Researcher: The target is 5-carboxymethyl-2-hydroxymuconate Delta-isomerase from Thiomicrorhabdus, with this sequence: MPHIILEYSQDTIPDNVVKTMVSSAYDAVKSTGLFDEANLKVRAHPVTHYQLGLLDCGFIHVMCRIHSGKTDEQKRLLTQTVLKNLEGLFKGSVVITVEVVDMDKSTYAKALVSGES

The binder is a nanobody, which starts as: QVKLEESGGGLVQAGGSLRLSCAASGSVFSIFDIGWFRQAPGKEREFVADIYSKNGLIYYADSVKGRFTIYRDNYKNTVYLQMNSLKPEDTAVYYCNAEAGITEQFYWGQGTQVTVSS

Folding the sequences together gives this model.
């Protein structure tokens, strides 16, 4: 369980950059040392309809859904590290926002569905 | 199927100590990240402490730091929560949670009652 979800402006960000964004976010979260890497799940969702107040550029929004119990300082380390890694991918204008959302582990579930060998 | 059993709960006076145990059957416990959670009557279940299997990282809720210690004994397939300097607000049912990222396994125990009298 950390689930790292990137929403991004599809019309401004090419597919090959999106693959790099996913790996960059993965590496950023891993580098914090806050989580077991085996639980880390990262994905990106394209957004086709958006408006950014007064700005005319692309965007990336990152939701870091994590188990509750991290301190505010640990959460700031997470958001700043993810932001820094993603910033490094772009030379042009893009709005990047990163947030942490606590998940309630008591209502969480997971399983691996596997075929018979 | 992994089955978790909590034990070591009971009634204790404020300032006292208890040691909770979370033991597993049916699987190698060393691959699991183990957490302790607690639920007081009328409240939501809250995080207390966890210990990660791969890197050994340990995290505590602010309300228990310095008083509670989590540790793992892989020989006994058991994770312990040593609770010192207990307070009445520590009164709750304590639940063990086990999660393994490699196998995508996730389990809760049935809980053990801790009651701290003033």
């Amino acid at each position: 369980m950390p689930h790292i979800i990137l929403e991004y402006s599809q019309d401004t960000i090419p597919d090959n950059v999106v693959k790099t964004m996913v790996s960059s976010a993965y590496d950023a979260v891993k580098s914090t040392g806050l989580f077991d890497e085996a639980n880390l799940k990262v994905r990106a969702h394209p957004v086709t309809h958006y408006q950014l107040g007064l700005l005319d550029c692309g965007f990336i929004h990152v939701m870091c859904r994590i188990h509750s119990g991290k301190t505010d300082e640990q959460k700031r380390l997470l958001t700043q590290t993810v932001l820094k890694n993603l910033e490094g991918l772009f030379k042009g204008s893009v709005v990047i926002t990163v947030e942490v959302v606590d998940m309630d582990k008591s209502t969480y579930a997971k399983a691996l569905v596997s075929g018979e060998s | 199927q992994v089955k978790l059993e909590e034990s070591g709960g009971g009634l204790v006076q404020a300032g006292g100590s208890l040691r909770l145990s979370c033991a597993a059957s049916g699987s190698v416990f060393s691959i699991f990240d183990i957490g302790w959670f607690r639920q007081a009557p009328g409240k939501e279940r809250e995080f207390v402490a966890d210990i990660y299997s791969k890197n050994g990282l340990i995290y505590y809720a602010d309300s228990v730091k310095g008083r509670f210690t989590i540790y793992r004994d892989n020989y006994k397939n058991t994770v312990y929560l040593q609770m010192n300097s207990l307070k009445p607000e520590d009164t709750a049912v304590y639940y063990c949670n086990a999660e393994a990222g490699i196998t995508e396994q996730f389990y809760w125990g049935q809980g053990t009652q801790v009651t701290v009298s003033s």

Where does it sit?

Modeller: On target loops around Gly33 to Asp36 and Lys105 to Leu112, with Asn39, Lys41, His67 to Lys70 and Gln74 nearby. Numbers run sequentially along each chain, not by an antibody scheme. None of these binders has been made or tested: structures and binding effects alike are computed. In the starting model, the binder's Glu99 and Glu104 form salt bridges with target lysines, while its framework Phe37 and Trp108 pack on the target's Lys105.

Researcher: The first trial is Y59D/Q105W. Tyr59 is in CDR2 and Gln105 in CDR3. What happens?

Modeller: The pair is predicted to weaken binding, so the start remains the baseline. Tyr59 hydrogen-bonds to the backbone of the target's Gly33 and Leu34 and packs on Leu34; Gln105 only grazes the target's Lys110. Neither replacement can be placed reliably. Aspartate's charge probably suits nonpolar Leu34 poorly, but the trial cannot separate the two edits.

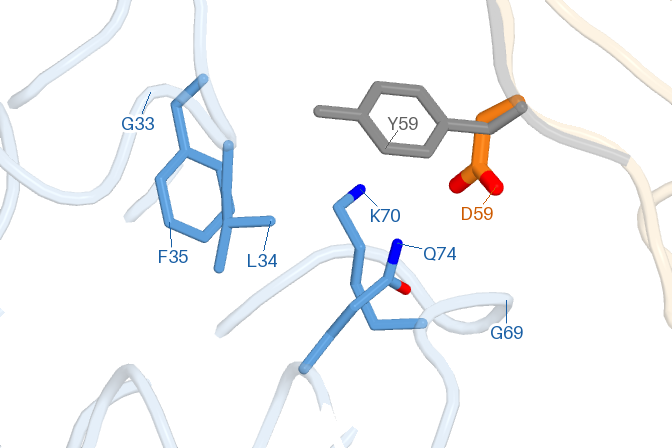
Y59D laid onto the earlier pose, near the target's Gly33, Leu34 and Gln74, with the old side chain gray, the new one orange and target residues blue. Dashes in these pictures mark polar contacts in a single prediction; some don't hold up in repeat predictions, and the text doesn't count them.

Researcher: Next, Y59N, at the same CDR2 position. How does asparagine compare with tyrosine?

Modeller: Predicted affinity is higher, and Asn59 joins the baseline. It gives up tyrosine's contacts with the target's Gly33 and Leu34 for light ones with Gly69, Lys70 and Gln74. Its CDR2 neighbors gain more: Tyr52 hydrogen-bonds to the target's Lys70, the Asn55 side chain to the backbone of Gly33, and Leu57 packs on Leu34. The smaller side chain may leave room for these contacts.

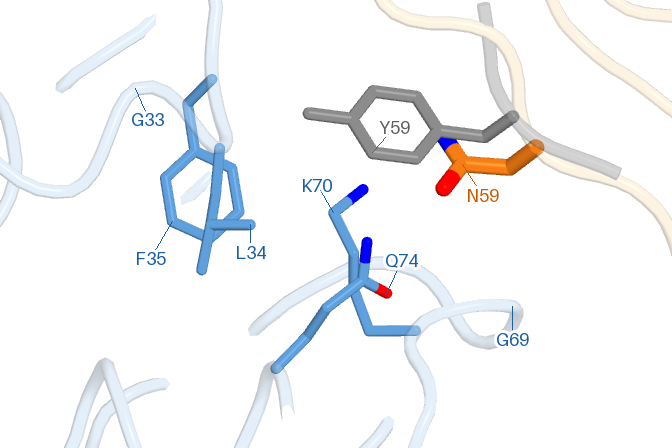
Y59N, with the target's Leu34, Gly69, Lys70 and Gln74.

Researcher: Then E99D in CDR3, which shortens an acidic side chain. What does that do?

Modeller: The modelled interaction stays about as strong, and Glu99 stays in the baseline. Glutamate reaches the target's Met1 backbone with a hydrogen bond, packs on Asn39 and Lys110, and pairs with Lys105 and Lys110. Aspartate loses the Met1 and Asn39 contacts but keeps both salt bridges. That retained negative charge probably explains the small effect.

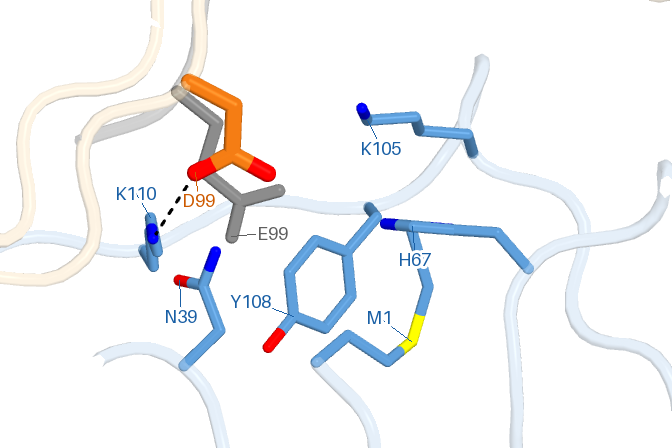
E99D, with the target's Met1, Asn39, Lys105 and Lys110.

Researcher: And I102L, also in CDR3, one nonpolar side chain for another?

Modeller: No real change in predicted binding, so Ile102 stays. Isoleucine makes only slight contact with the target's Ala38, and leucine packs on it more fully. Ala38 is small, so the extra contact may simply be worth little.

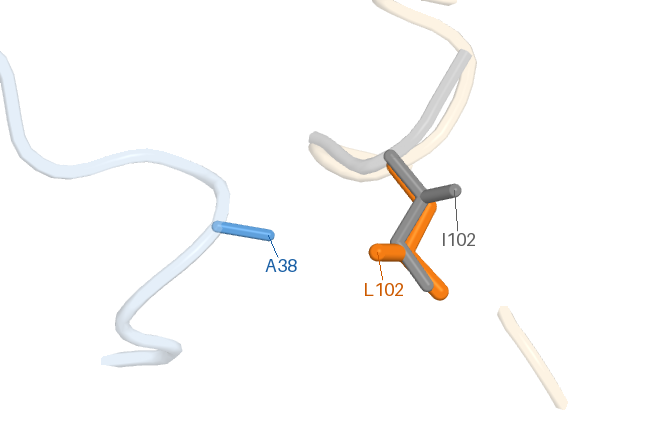
I102L, beside the target's Ala38.

Researcher: N97Y puts a large aromatic side chain in CDR3. What is the result?

Modeller: It is predicted to weaken binding greatly, and the baseline keeps Asn97. Asparagine both hydrogen-bonds to and packs on the target's Lys105. The model finds no dependable position for the tyrosine, which may be too bulky for this spot.

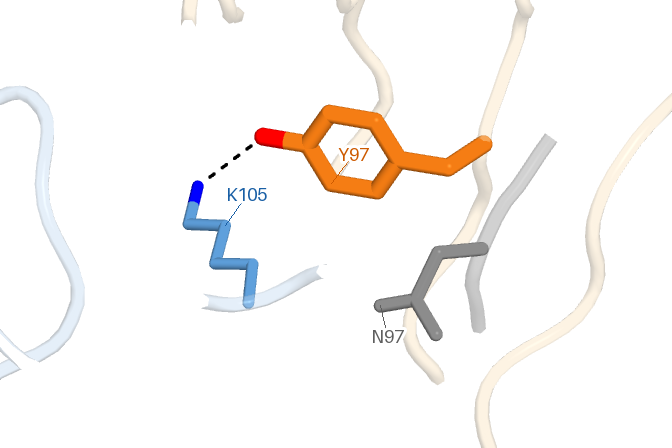
N97Y, near the target's Lys105.

Researcher: Now D33E/I102E, one edit in CDR1 and one in CDR3. What do they do together?

Modeller: Together they are predicted to strengthen binding, and both enter the baseline. Asp33 sits close to the target's Asp36, a like charge; Glu33 touches Asp36 and Asn39 only lightly. Glu102 packs on the target's Ala38, where Ile102 made slight contact. Elsewhere, the binder's Glu99 gains a hydrogen bond to the target's His67. Less repulsion near Asp36 may help, but the gain can't be assigned to either edit.

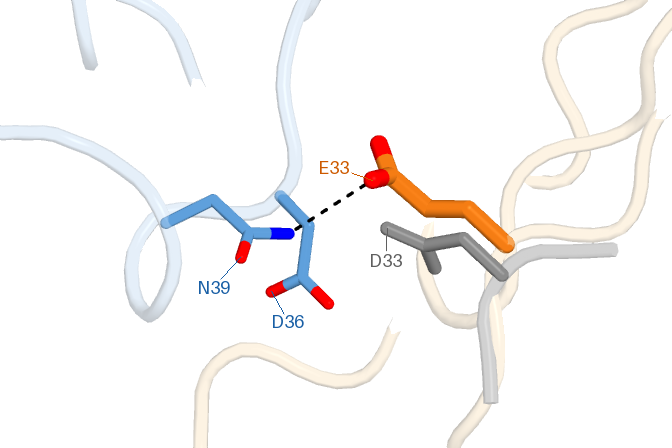
D33E, from this double edit, with the target's Asp36 and Asn39.

Researcher: N59G removes the side chain at position 59. What follows?

Modeller: Predicted affinity is much lower, so Asn59 stays. In the current baseline it hydrogen-bonds to the target's Gln74. Glycine has no side chain to make that bond, a likely reason for the loss, although its modelled position is itself uncertain.

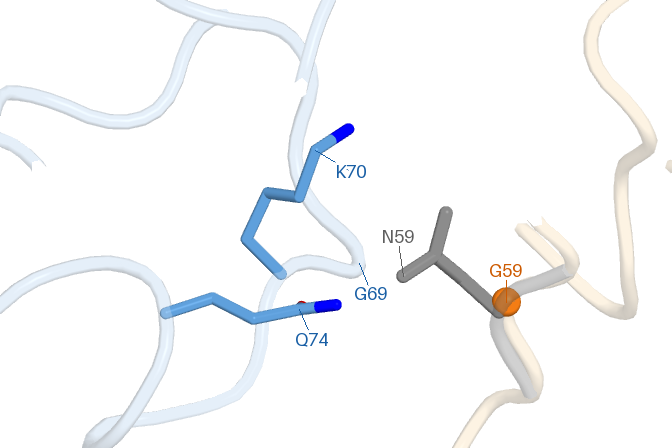
N59G laid onto the earlier pose, near the target's Gly69, Lys70 and Gln74.

Researcher: What about G101Y/E102L, two neighboring edits in CDR3?

Modeller: The modelled interaction gets far weaker, and the baseline is unchanged. Gly101 makes a hydrogen bond from its backbone to the target's Asn39, and Glu102 packs on Ala38. Neither new residue is placed with any certainty. Tyrosine's bulk may disturb the glycine's tight position, but with two edits at once that remains a suspicion.

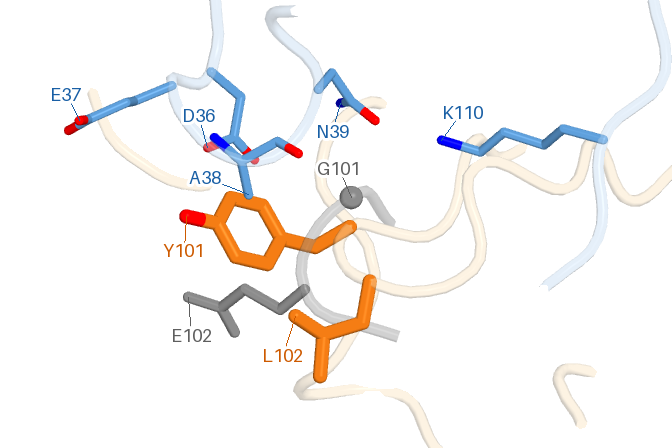
G101Y/E102L laid onto the earlier pose, near the target's Asp36, Ala38 and Asn39.

Researcher: A100M lengthens a small CDR3 side chain. How does it fare?

Modeller: It is predicted to weaken binding severely, so Ala100 stays. Alanine lightly touches the target's Asn39 and Lys110, while the methionine has no trustworthy placement. Its greater size may be the problem, but the contacts alone don't account for so large a drop.

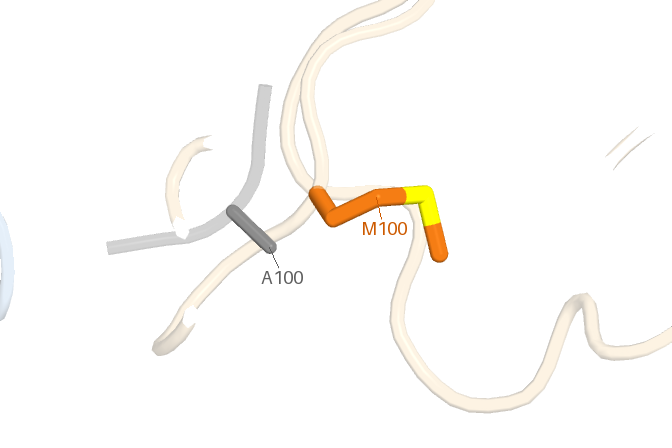
A100M, with no target residue close enough to be drawn.

Researcher: Y52L in CDR2 swaps an aromatic side chain for a smaller nonpolar one. What changes?

Modeller: Predicted affinity rises by a large margin, and Leu52 joins the baseline. Tyr52 packs on the target's Leu34 and Phe35 and hydrogen-bonds to Lys70. Leu52 gives up that bond and packs on Phe35 and Asp36. Away from the edit, the binder's Glu44 no longer sits near the like-charged Asp104 of the target. Leucine's compact, nonpolar side chain may suit Phe35 better, though the contact list alone would not foretell so large a gain.

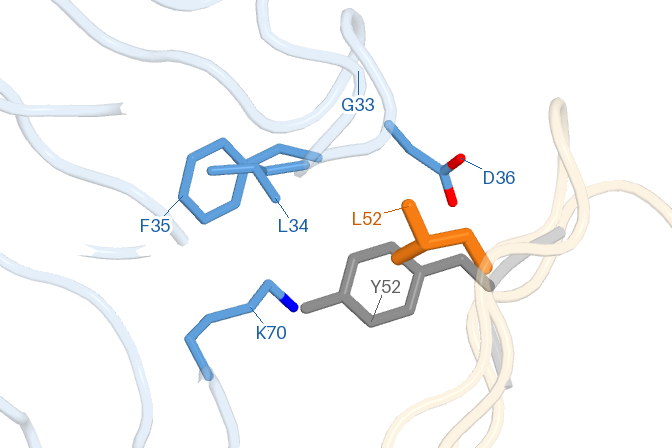
Y52L, with the target's Leu34, Phe35, Asp36 and Lys70.

Researcher: L52R tries a long, positively charged side chain there. Does the target's Asp36 favor it?

Modeller: No, binding is predicted to be far weaker, and Leu52 stays. The arginine is not confidently positioned, so no pairing with Asp36 can be claimed. A charged side chain is probably a poor replacement for leucine against the target's nonpolar Phe35.

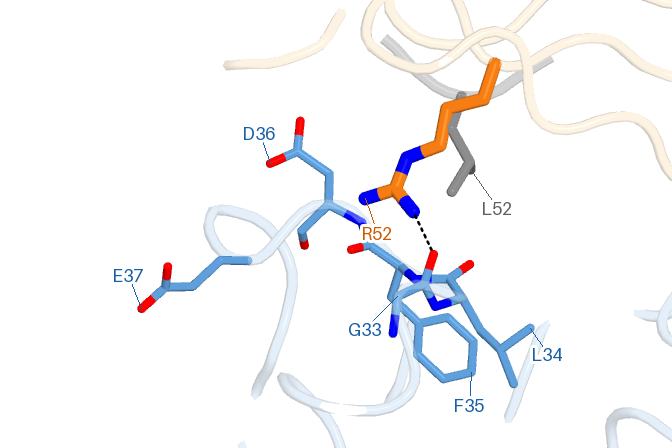
L52R, near the target's Phe35 and Asp36.

Researcher: E102P places a proline in CDR3. What is its effect?

Modeller: A large predicted loss of affinity; the baseline keeps Glu102. The glutamate packs on the target's Ala38, whereas the proline's placement is unreliable. Proline is rigid and may not suit the shape of this loop, but the contacts cannot confirm that.

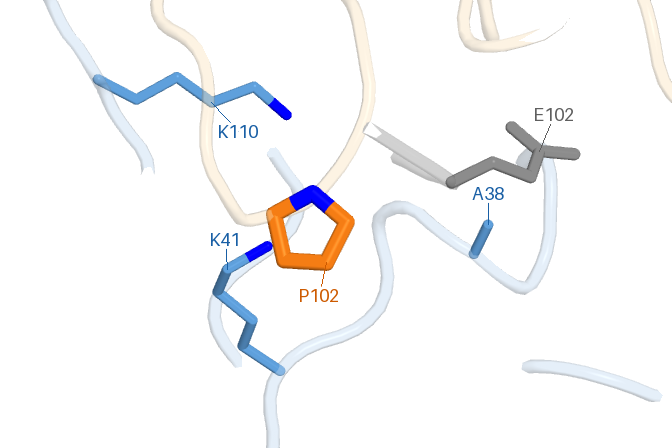
E102P laid onto the earlier pose, near the target's Ala38, Lys41 and Lys110.

Researcher: L52V returns to position 52 with a slightly smaller nonpolar side chain. Is it equivalent?

Modeller: Not quite: it is predicted to weaken binding, and leucine is kept. Both side chains pack on the target's Phe35 and Asp36, so the list of contacts doesn't separate them. Valine is smaller and may fill the space less well.

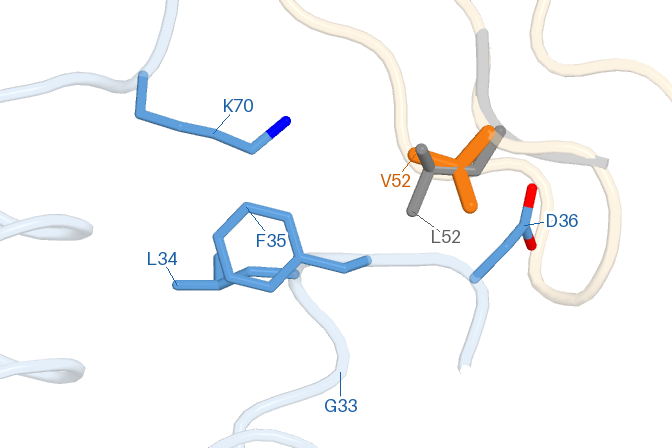
L52V, with the target's Phe35 and Asp36.

Researcher: D50L/L57I makes two edits in CDR2. How do they do?

Modeller: Much worse by prediction, so Asp50 and Leu57 both stay. Asp50 lies near the target's Lys70, making only slight contact, and Leu57 packs on Leu34. Both replacements are poorly resolved in the model. Losing a negative charge near Lys70 may hurt, but nothing here separates the edits.

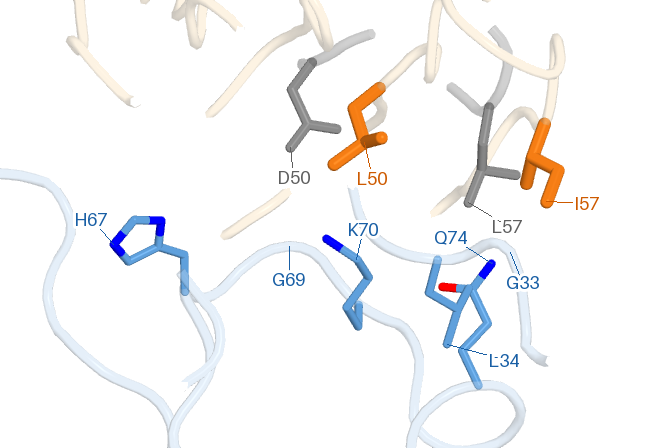
D50L/L57I, with the target's Leu34 and Lys70.

Researcher: N59T keeps a polar side chain at position 59. Is that enough?

Modeller: Predicted affinity is lower, though the drop is smaller than with glycine, and Asn59 remains. Threonine still lightly touches the target's Gly69, Lys70 and Gln74 but loses the hydrogen bond to Gln74. That missing bond is the likeliest reason.

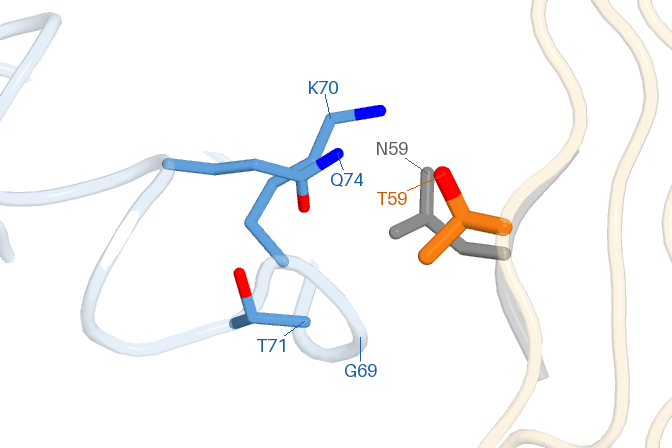
N59T, with the target's Gly69, Lys70 and Gln74.

Researcher: N59Y restores the starting tyrosine within the current baseline. What happens now?

Modeller: The modelled interaction becomes far weaker, and Asn59 is retained. Tyrosine packs on the target's Gln74 but does not replace asparagine's hydrogen bond to it. Packing by a bulky aromatic side chain seems a poor substitute for that polar contact.

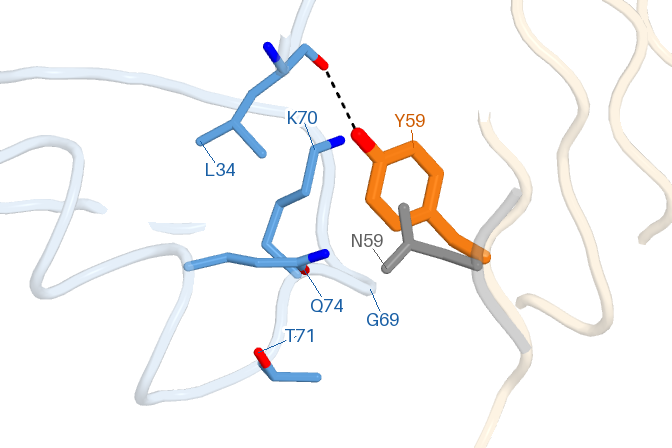
N59Y, with the target's Leu34, Lys70 and Gln74.

Researcher: G101E tests position 101 by itself. What does glutamate do?

Modeller: It is predicted to weaken binding greatly, so Gly101 stays. Glu101 packs on the target's Ala38, but the backbone hydrogen bond to Asn39 disappears. The binder's Glu99 also loses its packing on Asn39 and its salt bridge with Lys105, and Glu102 leaves Ala38. A new backbone bond between the binder's Thr103 and the target's Leu112 does not compensate. Adding a side chain where glycine has none probably displaces its neighbors.

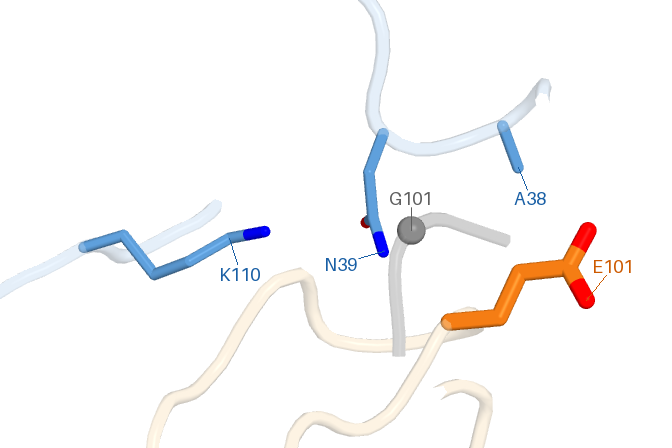
G101E, with the target's Ala38, Asn39 and Lys110.

Researcher: And G101M/F106M, two methionines in CDR3?

Modeller: Again, predicted affinity is far lower, and the baseline holds. Met101 packs on the target's Asp36 and Ala38 but loses glycine's bond to Asn39. Met106 touches the same target residues as Phe106: Lys105, Tyr108 and Lys110. Elsewhere, Glu99 loses its contacts with the target's Met1 and Asn39, Leu52 leaves Asp36, and Glu44 again nears Asp104. The lost Asn39 bond may matter most, but the effect of F106M is not isolated.

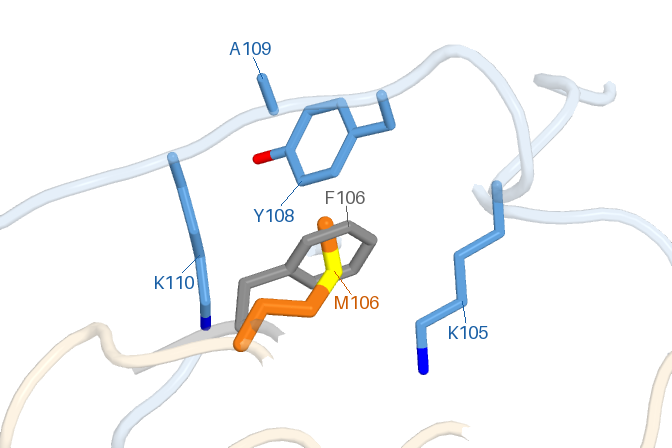
F106M, from this double edit, with the target's Lys105, Tyr108 and Lys110.

Researcher: Which design comes out best overall?

Modeller: The baseline set by Y52L, which carries D33E, Y52L, Y59N and I102E. It is predicted to bind far more strongly than the start. Its sequence is: QVKLEESGGGLVQAGGSLRLSCAASGSVFSIFEIGWFRQAPGKEREFVADILSKNGLINYADSVKGRFTIYRDNYKNTVYLQMNSLKPEDTAVYYCNAEAGETEQFYWGQGTQVTVSS

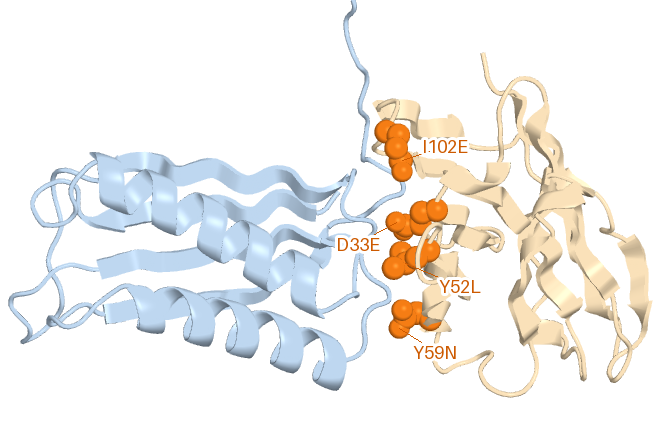
The whole complex, target pale blue and binder pale orange, with the side chains that differ from the start as orange spheres.

Researcher: So what does this target want from a binder?

Modeller: The predictions favor acidic side chains facing the target's lysines. Glu99 pairs with Lys105 and Lys110, and Glu104 with Lys41 and Lys110. Aspartate was tolerated at 99 in an earlier baseline; 104 was never varied.

In CDR2, they favor leucine at 52, against Phe35 and Asp36: valine and tyrosine are weaker, and arginine is much worse. At 59, they favor asparagine, which can hydrogen-bond to Gln74; threonine, glycine and tyrosine all fall short in its place. Keeping Asp50 and Leu57 looks prudent, though they were only changed together.

In CDR3, they favor asparagine at 97 beside Lys105, and small residues at 100 and 101. Every larger side chain tried at 101 goes with a large loss, and glutamate shows this without a second edit. Proline at 102 is best avoided. Glutamate at 33 and 102 came in together, so their separate worth is open, as is the need for an aromatic at 106.

The framework contacts from Phe37, Arg45, Phe47 and Trp108 persist from start to finish, but no trial tests them.